# Nanobody variants against a Streptomyces anti-sigma factor antagonist

The target was an anti-sigma factor antagonist from Streptomyces.

Target sequence: MPDRALVVTADHSPSGAVVLRLKGVLDHLTAARFRRTVEEIPLRAESPLVLDMSRLSFCDSVGLTELLLAHRRARTASTSVLLVGVSRELGHLLELTGVDRVLTAGEGPVGGPGDGSRPARE

Starting nanobody, numbered sequentially along the chain: EVQLVESGGGLVQPGGSLTLSCAASGFTFGSYVMAWYRQAPGKKRELVAYILSDGSANYMKSVKGRFTISRDNAKNSVYLQMNSLRAEDTAVYYCAAAQTTSLRAYWGQGTLVTVSS

The predicted pose of the binder on its target:
């Protein structure tokens, strides 16, 4: 089967945070590639793993499982996963599956629309 | 408890510049990723730029080289310097603070930027 493209690039910040920029598709065909990339990152306490999802065009349930695995690895290393640039479509998927609640477990209560087109109610 | 208040929007000619400011309160500002999003009329909200607690910044391709995000953790503020503005930059710009996902972002009410001859 043709390989769906997933490009993952990593930038390291001076504080030890790592930004992973995902471009393309995170699904059953690319999941192992993503997992291997995450496993190669030396996670350190209080140095978050930032996932930049702004160029991710598709994510299926296998892709969501990979986000959960990355989250658990980060928690084991006494750090966290932060998502930025989540599309409206991906945000809806995270909510429908409950993954958003798992990723936010242990954070205080926060407000804000996941689909993000309206920042405040009238 | 949490507040994000944007300011600095306005009307500007193409090629002009604006600086947006976002003042934050009600949370530990220095541990958050701060971001600017924008929503143009009839379009979905899109990420413009974000900045980590250590000042490391990232930008959308369409604004890279023209916009600069910065933060002042002592003042609990994040800024967006917008240069070489184009008509396509016309949008309401929102400040956001993200902890683990953009789903949990705190949002301001937005500030309008209009780029028009």
């Amino acid at each position: 089967m043709p390989d769906r493209a997933l490009v993952v690039t990593a930038d390291h910040s001076p504080s030890g945070a790592v930004v992973l920029r995902l471009k393309g598709v995170l699904d059953h065909l690319t999941a192992a590639r993503f997992r291997r990339t995450v496993e190669e990152i030396p996670l350190r306490a209080e140095s978050p793993l930032v996932l930049d999802m702004s160029r991710l065009s598709f994510c299926d349930s296998v892709g969501l499982t990979e986000l959960l695995l990355a989250h658990r690895r980060a928690r084991t290393a006494s750090t966290s996963v932060l998502l930025v640039g989540v599309s409206r479509e991906l945000g809806h998927l995270l909510e429908l599956t409950g993954v958003d609640r798992v990723l936010t477990a242990g954070e205080g209560p926060v407000g804000g629309p996941g689909d993000g087109s309206r920042p405040a109610r009238e | 408890e949490v507040q994000l208040v944007e300011s600095g929007g306005g009307l500007v000619q193409p090629g002009g510049s604006l600086t947006l400011s976002c003042a934050a309160s009600g949370f530990t500002f220095g541990s958050y990723v701060m971001a600017w999003y924008r929503q143009a009329p009839g379009k979905k909200r899109e990420l413009v730029a974000y900045i980590l607690s250590d000042g490391s910044a990232n930008y959308m391709k369409s604004v890279k080289g023209r916009f600069t995000i910065s933060r002042d953790n002592a003042k609990n503020s994040v800024y967006l310097q917008m240069n070489s503005l184009r008509a396509e930059d016309t949008a309401v710009y929102y400040c956001a603070a993200a902890q683990t996902t953009s789903l949990r972002a705190y949002w301001g009410q937005g500030t309008l930027v209009t780029v028009s001859s």

All structures and binding outcomes described here were computed, and none was measured.

## Trial 1: A98N/T100S

A98N/T100S improved predicted binding and became the parent. In the binder's CDR3, Ala98 had made no stable contact, whereas Asn98 hydrogen-bonded to the backbone of target Leu83. Ser100 gave up threonine's backbone bond to Leu83, and in the shifted pose binder Thr101 paired with the backbone of target Val81. The loop may have fitted this strand better, although neither change was tested alone.

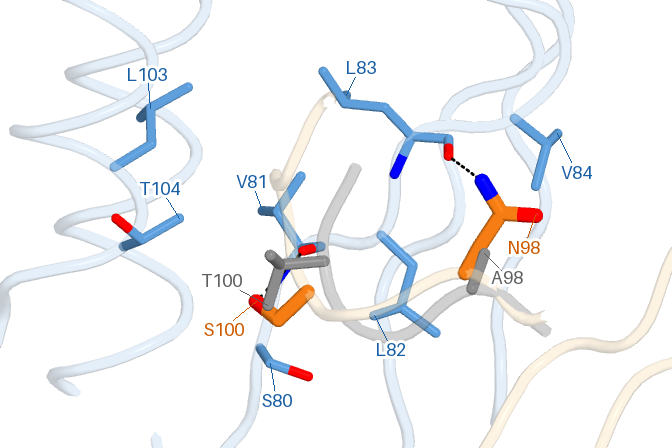
A98N/T100S beside target Val81, Leu82 and Leu83, with old side chains in gray, new ones in orange and target residues in blue. These views use one predicted model apiece and draw its polar contacts as dashes; some don't hold up in repeat predictions, and the text doesn't count them.

## Trial 2: T101R/L103I

With T101R/L103I introduced, predicted binding stayed about the same, and the parent was kept. The pose shifted, and Arg101 lost threonine's hydrogen bonds to target Val81 and Leu103. Binder Ile103 still lay against target Leu94 and Asp100, but no longer against Val86.

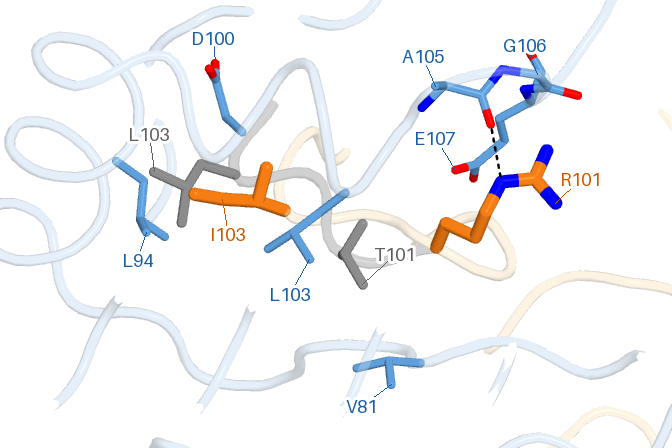
T101R/L103I near target Val81, Leu94 and Asp100, with the old binder overlaid on the new pose.

## Trial 3: D54T

D54T appeared to leave modelled affinity far lower and was dropped. Asp54 in CDR2 had hydrogen-bonded to target Ser13 and Ser15, including the Ser15 backbone, and the variant could not be placed reliably. Threonine probably could not replace a carboxylate that accepted hydrogen bonds from several donors.

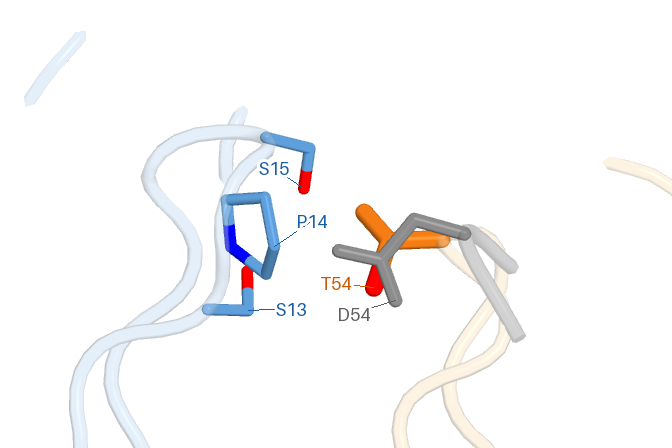
D54T overlaid on the parent's pose beside target Ser13, Pro14 and Ser15.

## Trial 4: D54R/S100D

The assessment of D54R/S100D was a large predicted loss in affinity, so the parent stood. No dependable pose emerged. Removing binder Asp54 may have been enough, as in trial 3, and the effect of a charge at position 100 could not be separated.

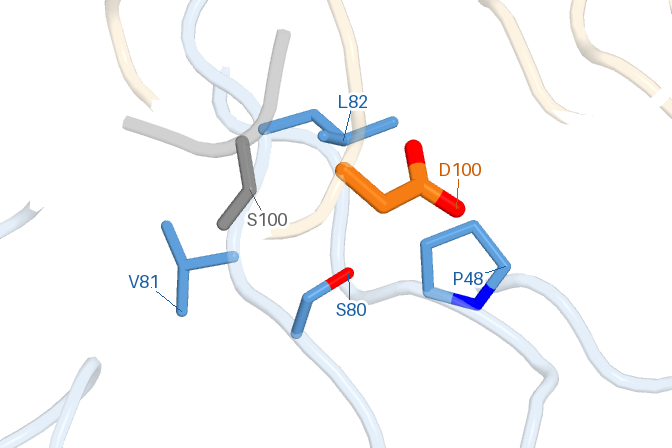
S100D overlaid on the parent's pose near target Ser80, Val81 and Leu82.

## Trial 5: S100T/T101R

Swapping in S100T/T101R gave a binder predicted to be about as good as the parent, which was retained. Thr100 made a backbone hydrogen bond with target Ser80 and rested on Leu82, while Arg101 exchanged threonine's hydrogen bonds for contact with target Thr104. These effects may have cancelled.

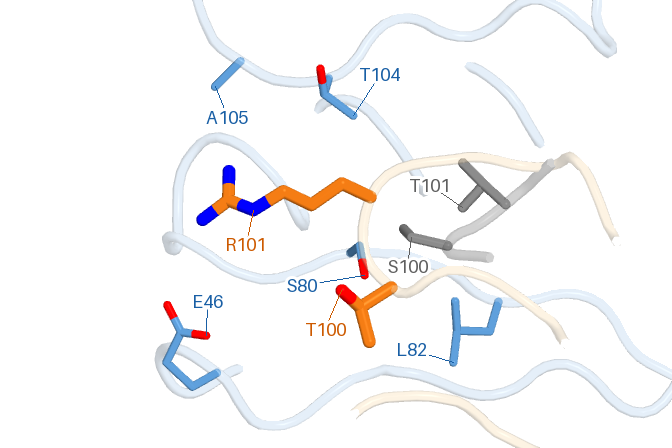
S100T/T101R near target Ser80, Leu82 and Thr104, with the old binder overlaid on the new pose.

## Trial 6: S100T/L103I

S100T/L103I had no clear effect on predicted binding and was not kept. Thr100 recovered its backbone bond to target Leu83 as the pose shifted, but binder Thr101 lost its own to Val81. Ile103 met target Gly91, Glu95 and Asp100. The loop seemed to have traded one strand pairing for another.

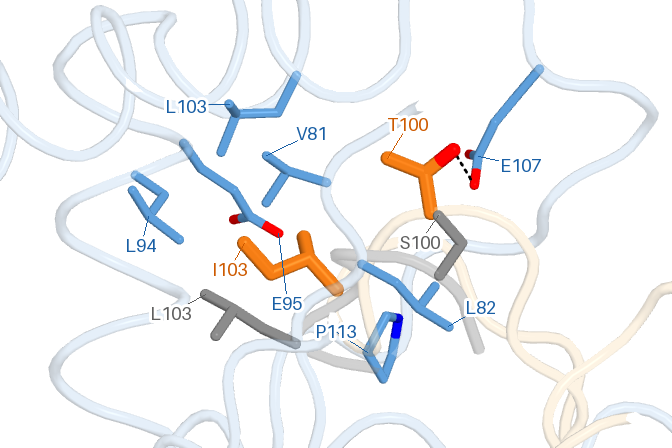
S100T/L103I near target Val81, Leu82, Leu94 and Glu95.

## Trial 7: Y50L/N98Y

When Y50L/N98Y was introduced, computed binding remained similar, and the parent was unchanged. Tyr50 in CDR2 had hydrogen-bonded to target Asp52 and covered Val84, whereas Leu50 only grazed Val19 and Val50. In a different pose, binder Tyr98 lay over target Leu82 and Val84 and bonded to the Gly85 backbone, possibly compensating for the lost ring.

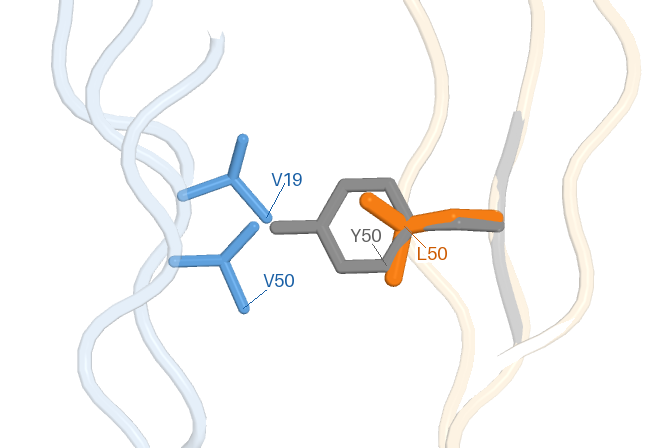
Y50L near target Val19 and Val50, with the old binder overlaid on the new pose.

## Trial 8: V33W/T101I

V33W/T101I seemed to leave predicted affinity lower and was discarded. Trp33 in CDR1 reached target Val84 as well as Leu82, and Ile101 exchanged the backbone bond to target Val81 for one to Glu107. Framework residues Tyr37 and Leu47 lost hold of target Gly85 and Ser54, respectively, suggesting that the added bulk displaced the binder.

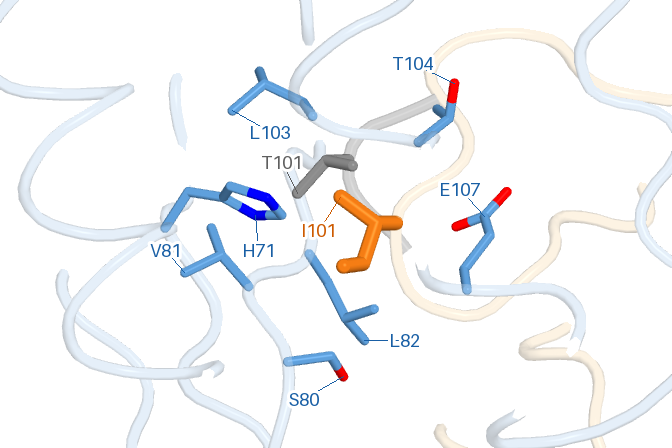
T101I near target Val81, Leu103 and Glu107.

## Trial 9: D54M/S56L

For D54M/S56L, the prediction was a large loss in affinity, and the parent stayed. The variant had no reliable pose. Binder Ser56 had only brushed target Ser13 and Pro14, so loss of the Asp54 hydrogen bonds was the likelier cause, consistent with the threonine and arginine replacements.

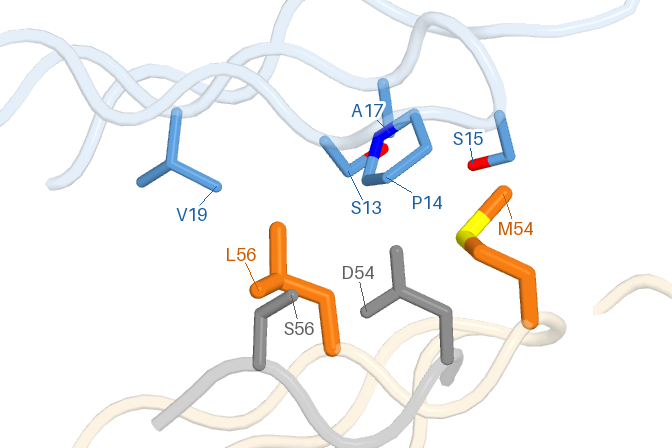
D54M/S56L beside target Ser13, Pro14 and Ser15.

## Trial 10: Q99S/L103I

Substituting Q99S/L103I produced a stronger predicted binder, which became the parent. Ile103 kept target Leu94 and Asp100 and exchanged Val86 for Leu83 and the target's own Leu103, a largely nonpolar patch suited to a branched hydrocarbon. Ser99, like the glutamine before it, scarcely reached target Leu82, and binder Thr101 lost its bond to Val81. L103I had brought no gain in trials 2 and 6, so it could not take sole credit.

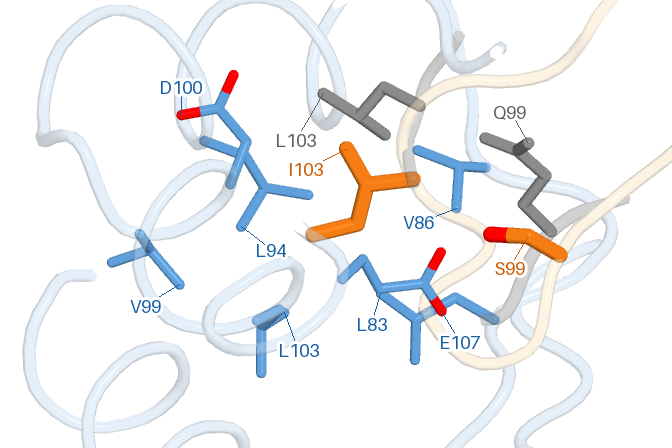
Q99S/L103I near target Leu83, Leu94, Asp100 and Leu103.

## Trial 11: T101R

T101R greatly improved predicted binding and was carried forward. Thr101 had simply rested against target Glu107. In a shifted pose, Arg101 also hydrogen-bonded to that residue's backbone, and its positive charge may have suited the acidic neighbour. The benefit depended on context: this design differed from the neutral variant of trial 2 only by Q99S, which gave Ser99 a role that its contacts did not explain.

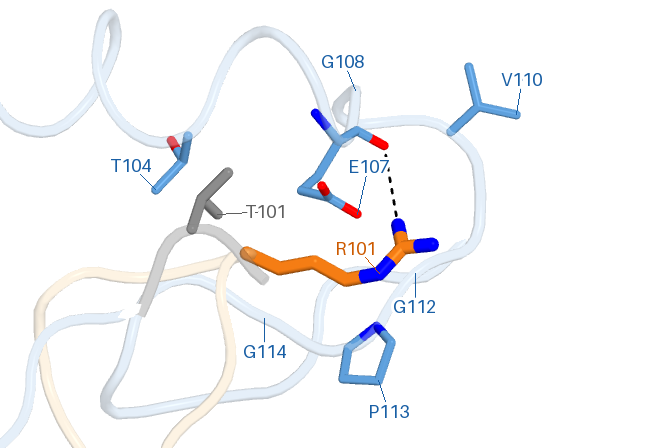
T101R near target Thr104, Glu107 and Gly108.

## Trial 12: R101G/A105P

Once R101G/A105P was introduced, predicted binding weakened, and the parent was kept. Gly101 left target Glu107 for a backbone bond with Val81, and Pro105 lost alanine's marginal contact with target Ser117. The pose shifted, separating binder Tyr50 from target Val19. Either the missing arginine or altered loop flexibility could have been responsible.

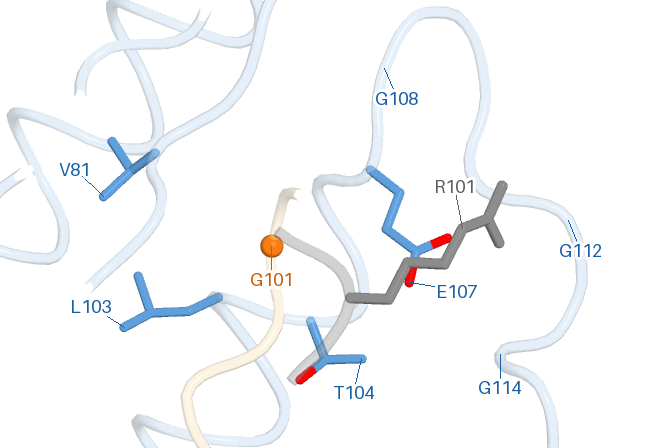
R101G near target Val81, Thr104 and Glu107.

## Trial 13: Y50S/S100A

Y50S/S100A appeared to leave computed affinity far lower and was dropped. Ser50 lost tyrosine's hydrogen bond to target Asp52 and nearly all its packing across Val19, Asp52 and Val84. Ala100 lacked the hydroxyl to bond with target Ser80, and the salt bridge from binder Lys44 to target Glu89 broke as the pose moved. Unlike in trial 7, no new aromatic residue was present to cover Val84, which may explain the different outcome.

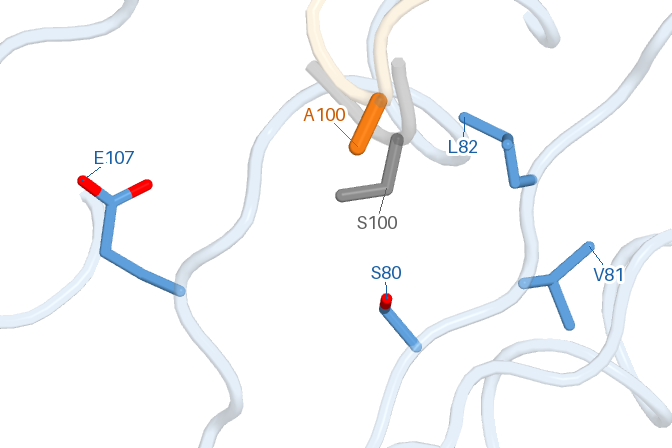
S100A near target Ser80, Val81 and Leu82.

## Trial 14: Y32R

The reading for Y32R was a large loss in modelled affinity, so the parent remained. Tyr32 in CDR1 had lain against target Pro113, whereas Arg32 found no lasting partner. Binder Tyr50 also lost target Val19. A charged side chain may have disturbed the neighbouring binder loops, but the contacts did not account for so large an effect.

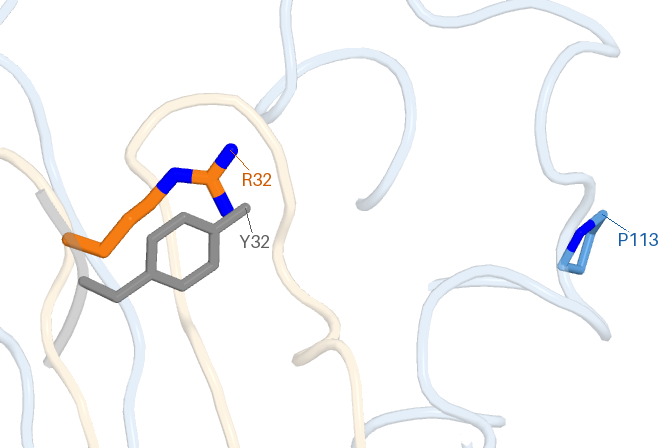
Y32R beside target Pro113.

## Trial 15: S102G

Swapping in S102G gave a much weaker predicted binder, which was discarded. Neither residue made more than glancing contact, and the shifted pose even added a salt bridge from binder Arg104 to target Asp100. The contacts did not explain the loss, though glycine may have made CDR3 too flexible.

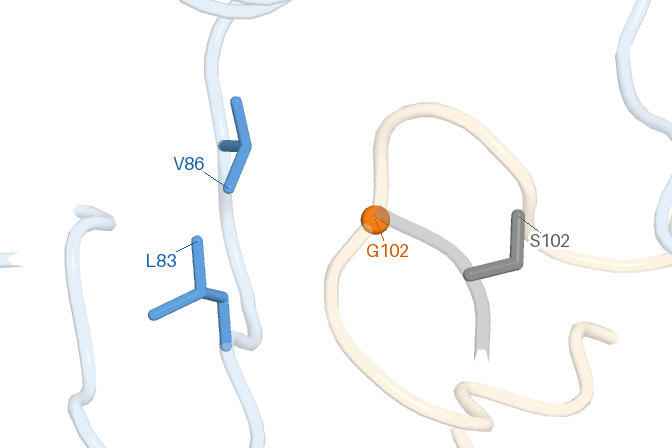
S102G near target Leu83 and Val86, with the old binder overlaid on the new pose.

## Trial 16: Y32I/Y106L

Y32I/Y106L had little effect on predicted binding and was not adopted. Binder Tyr32 had contacted target Pro113, and Tyr106 had engaged Gly114 and Pro119, but neither replacement held a contact. The target's glycine- and proline-rich tail thus seemed dispensable, suggesting that trial 14 reflected the arrival of arginine more than the loss of tyrosine.

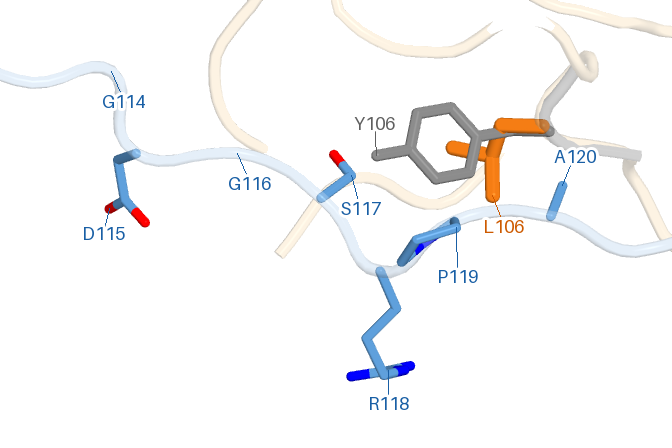
Y106L near target Gly114, Ser117 and Pro119.

## Trial 17: S56N/S102K/Y106S

With S56N/S102K/Y106S introduced, predicted binding improved, and the variant became the parent. Where Ser56 had made only slight contact, Asn56 hydrogen-bonded to target Asp11 and Ser13, extending the polar network around binder Asp54. Lys102 only skimmed target Thr104, and Ser106 released the tail. The amide, which can both donate and accept hydrogen bonds, was a plausible source of the gain, but it was not tested alone.

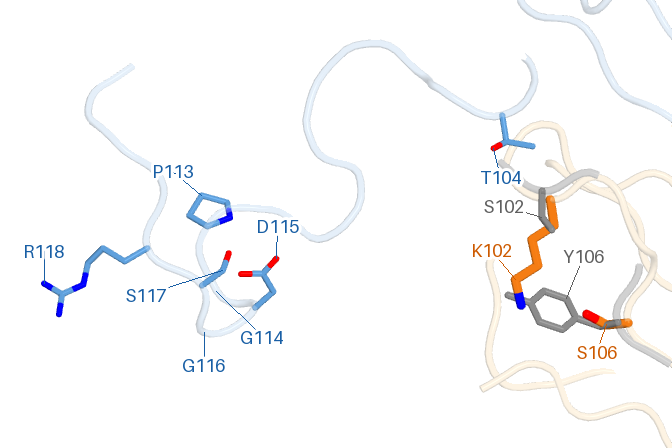
S102K/Y106S near target Thr104, Gly114 and Asp115.

## Trial 18: R101T

R101T seemed to leave predicted affinity where it was, and the parent was retained. In this parent Arg101 only grazed target Thr104 and Glu107, and Thr101 likewise grazed Thr104. Binder Asn56 lost its packing against target Ser13 at no evident cost. The arginine's earlier advantage had apparently faded along with its grip on Glu107.

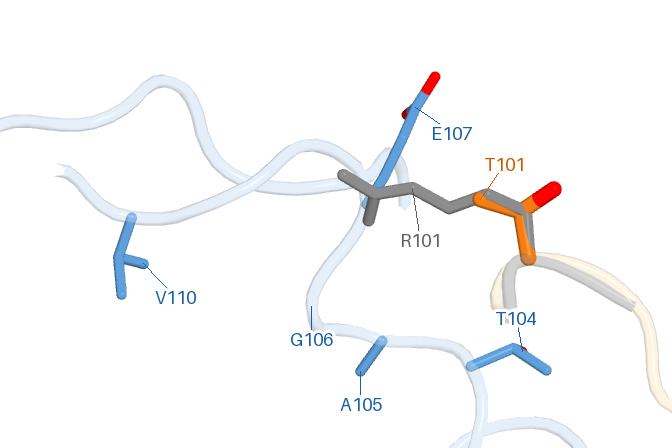
R101T near target Thr104 and Glu107.

## Final design: S56N/A98N/Q99S/T100S/T101R/S102K/L103I/Y106S

The design from trial 17 was the best overall. It was predicted to bind far better than the start, and its interface was modelled with confidence.

Final sequence: EVQLVESGGGLVQPGGSLTLSCAASGFTFGSYVMAWYRQAPGKKRELVAYILSDGNANYMKSVKGRFTISRDNAKNSVYLQMNSLRAEDTAVYYCAANSSRKIRASWGQGTLVTVSS

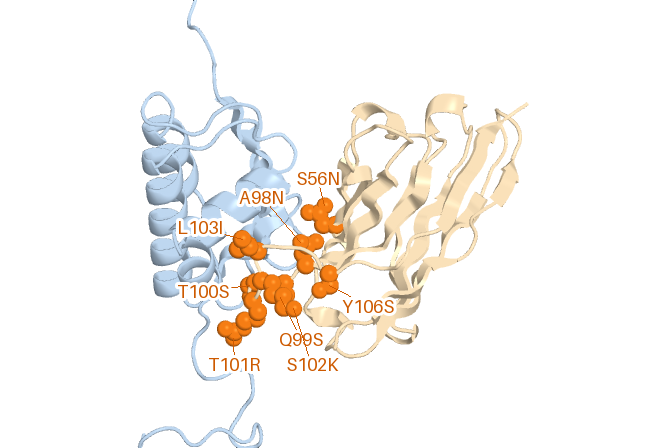
The final complex, with the target in pale blue, the binder in pale orange and side chains that differ from the start as orange spheres.

The predictions favored a binder with polar anchors around a nonpolar centre. In CDR2, they favored Asp54 against target Ser13 and Ser15, Asn56 against Asp11 and Ser13, and a large aromatic Tyr50 that covered Val19 and Val84 while bonding to Asp52. Binder Val33 and Leu52 added compact nonpolar contacts on the target's strands, and framework Tyr37, Lys44 and Leu47 held target Gly85, Glu89 and Ser54, respectively.

In CDR3, the preferred combination placed the Asn98 amide on the backbone of target Leu83, small serines at 99 and 100, and nonpolar Ile103 between target Leu83 and Leu94, with Arg104 paired to target Glu95. Arginine at 101 helped only where it engaged target Glu107 closely, and contacts with the far end of the tail appeared optional.

The predictions disfavored every tested replacement of binder Asp54, as well as arginine at 32 and glycine at 102. They also disfavored Y50S/S100A, V33W/T101I and R101G/A105P, although those changes were tested only as pairs.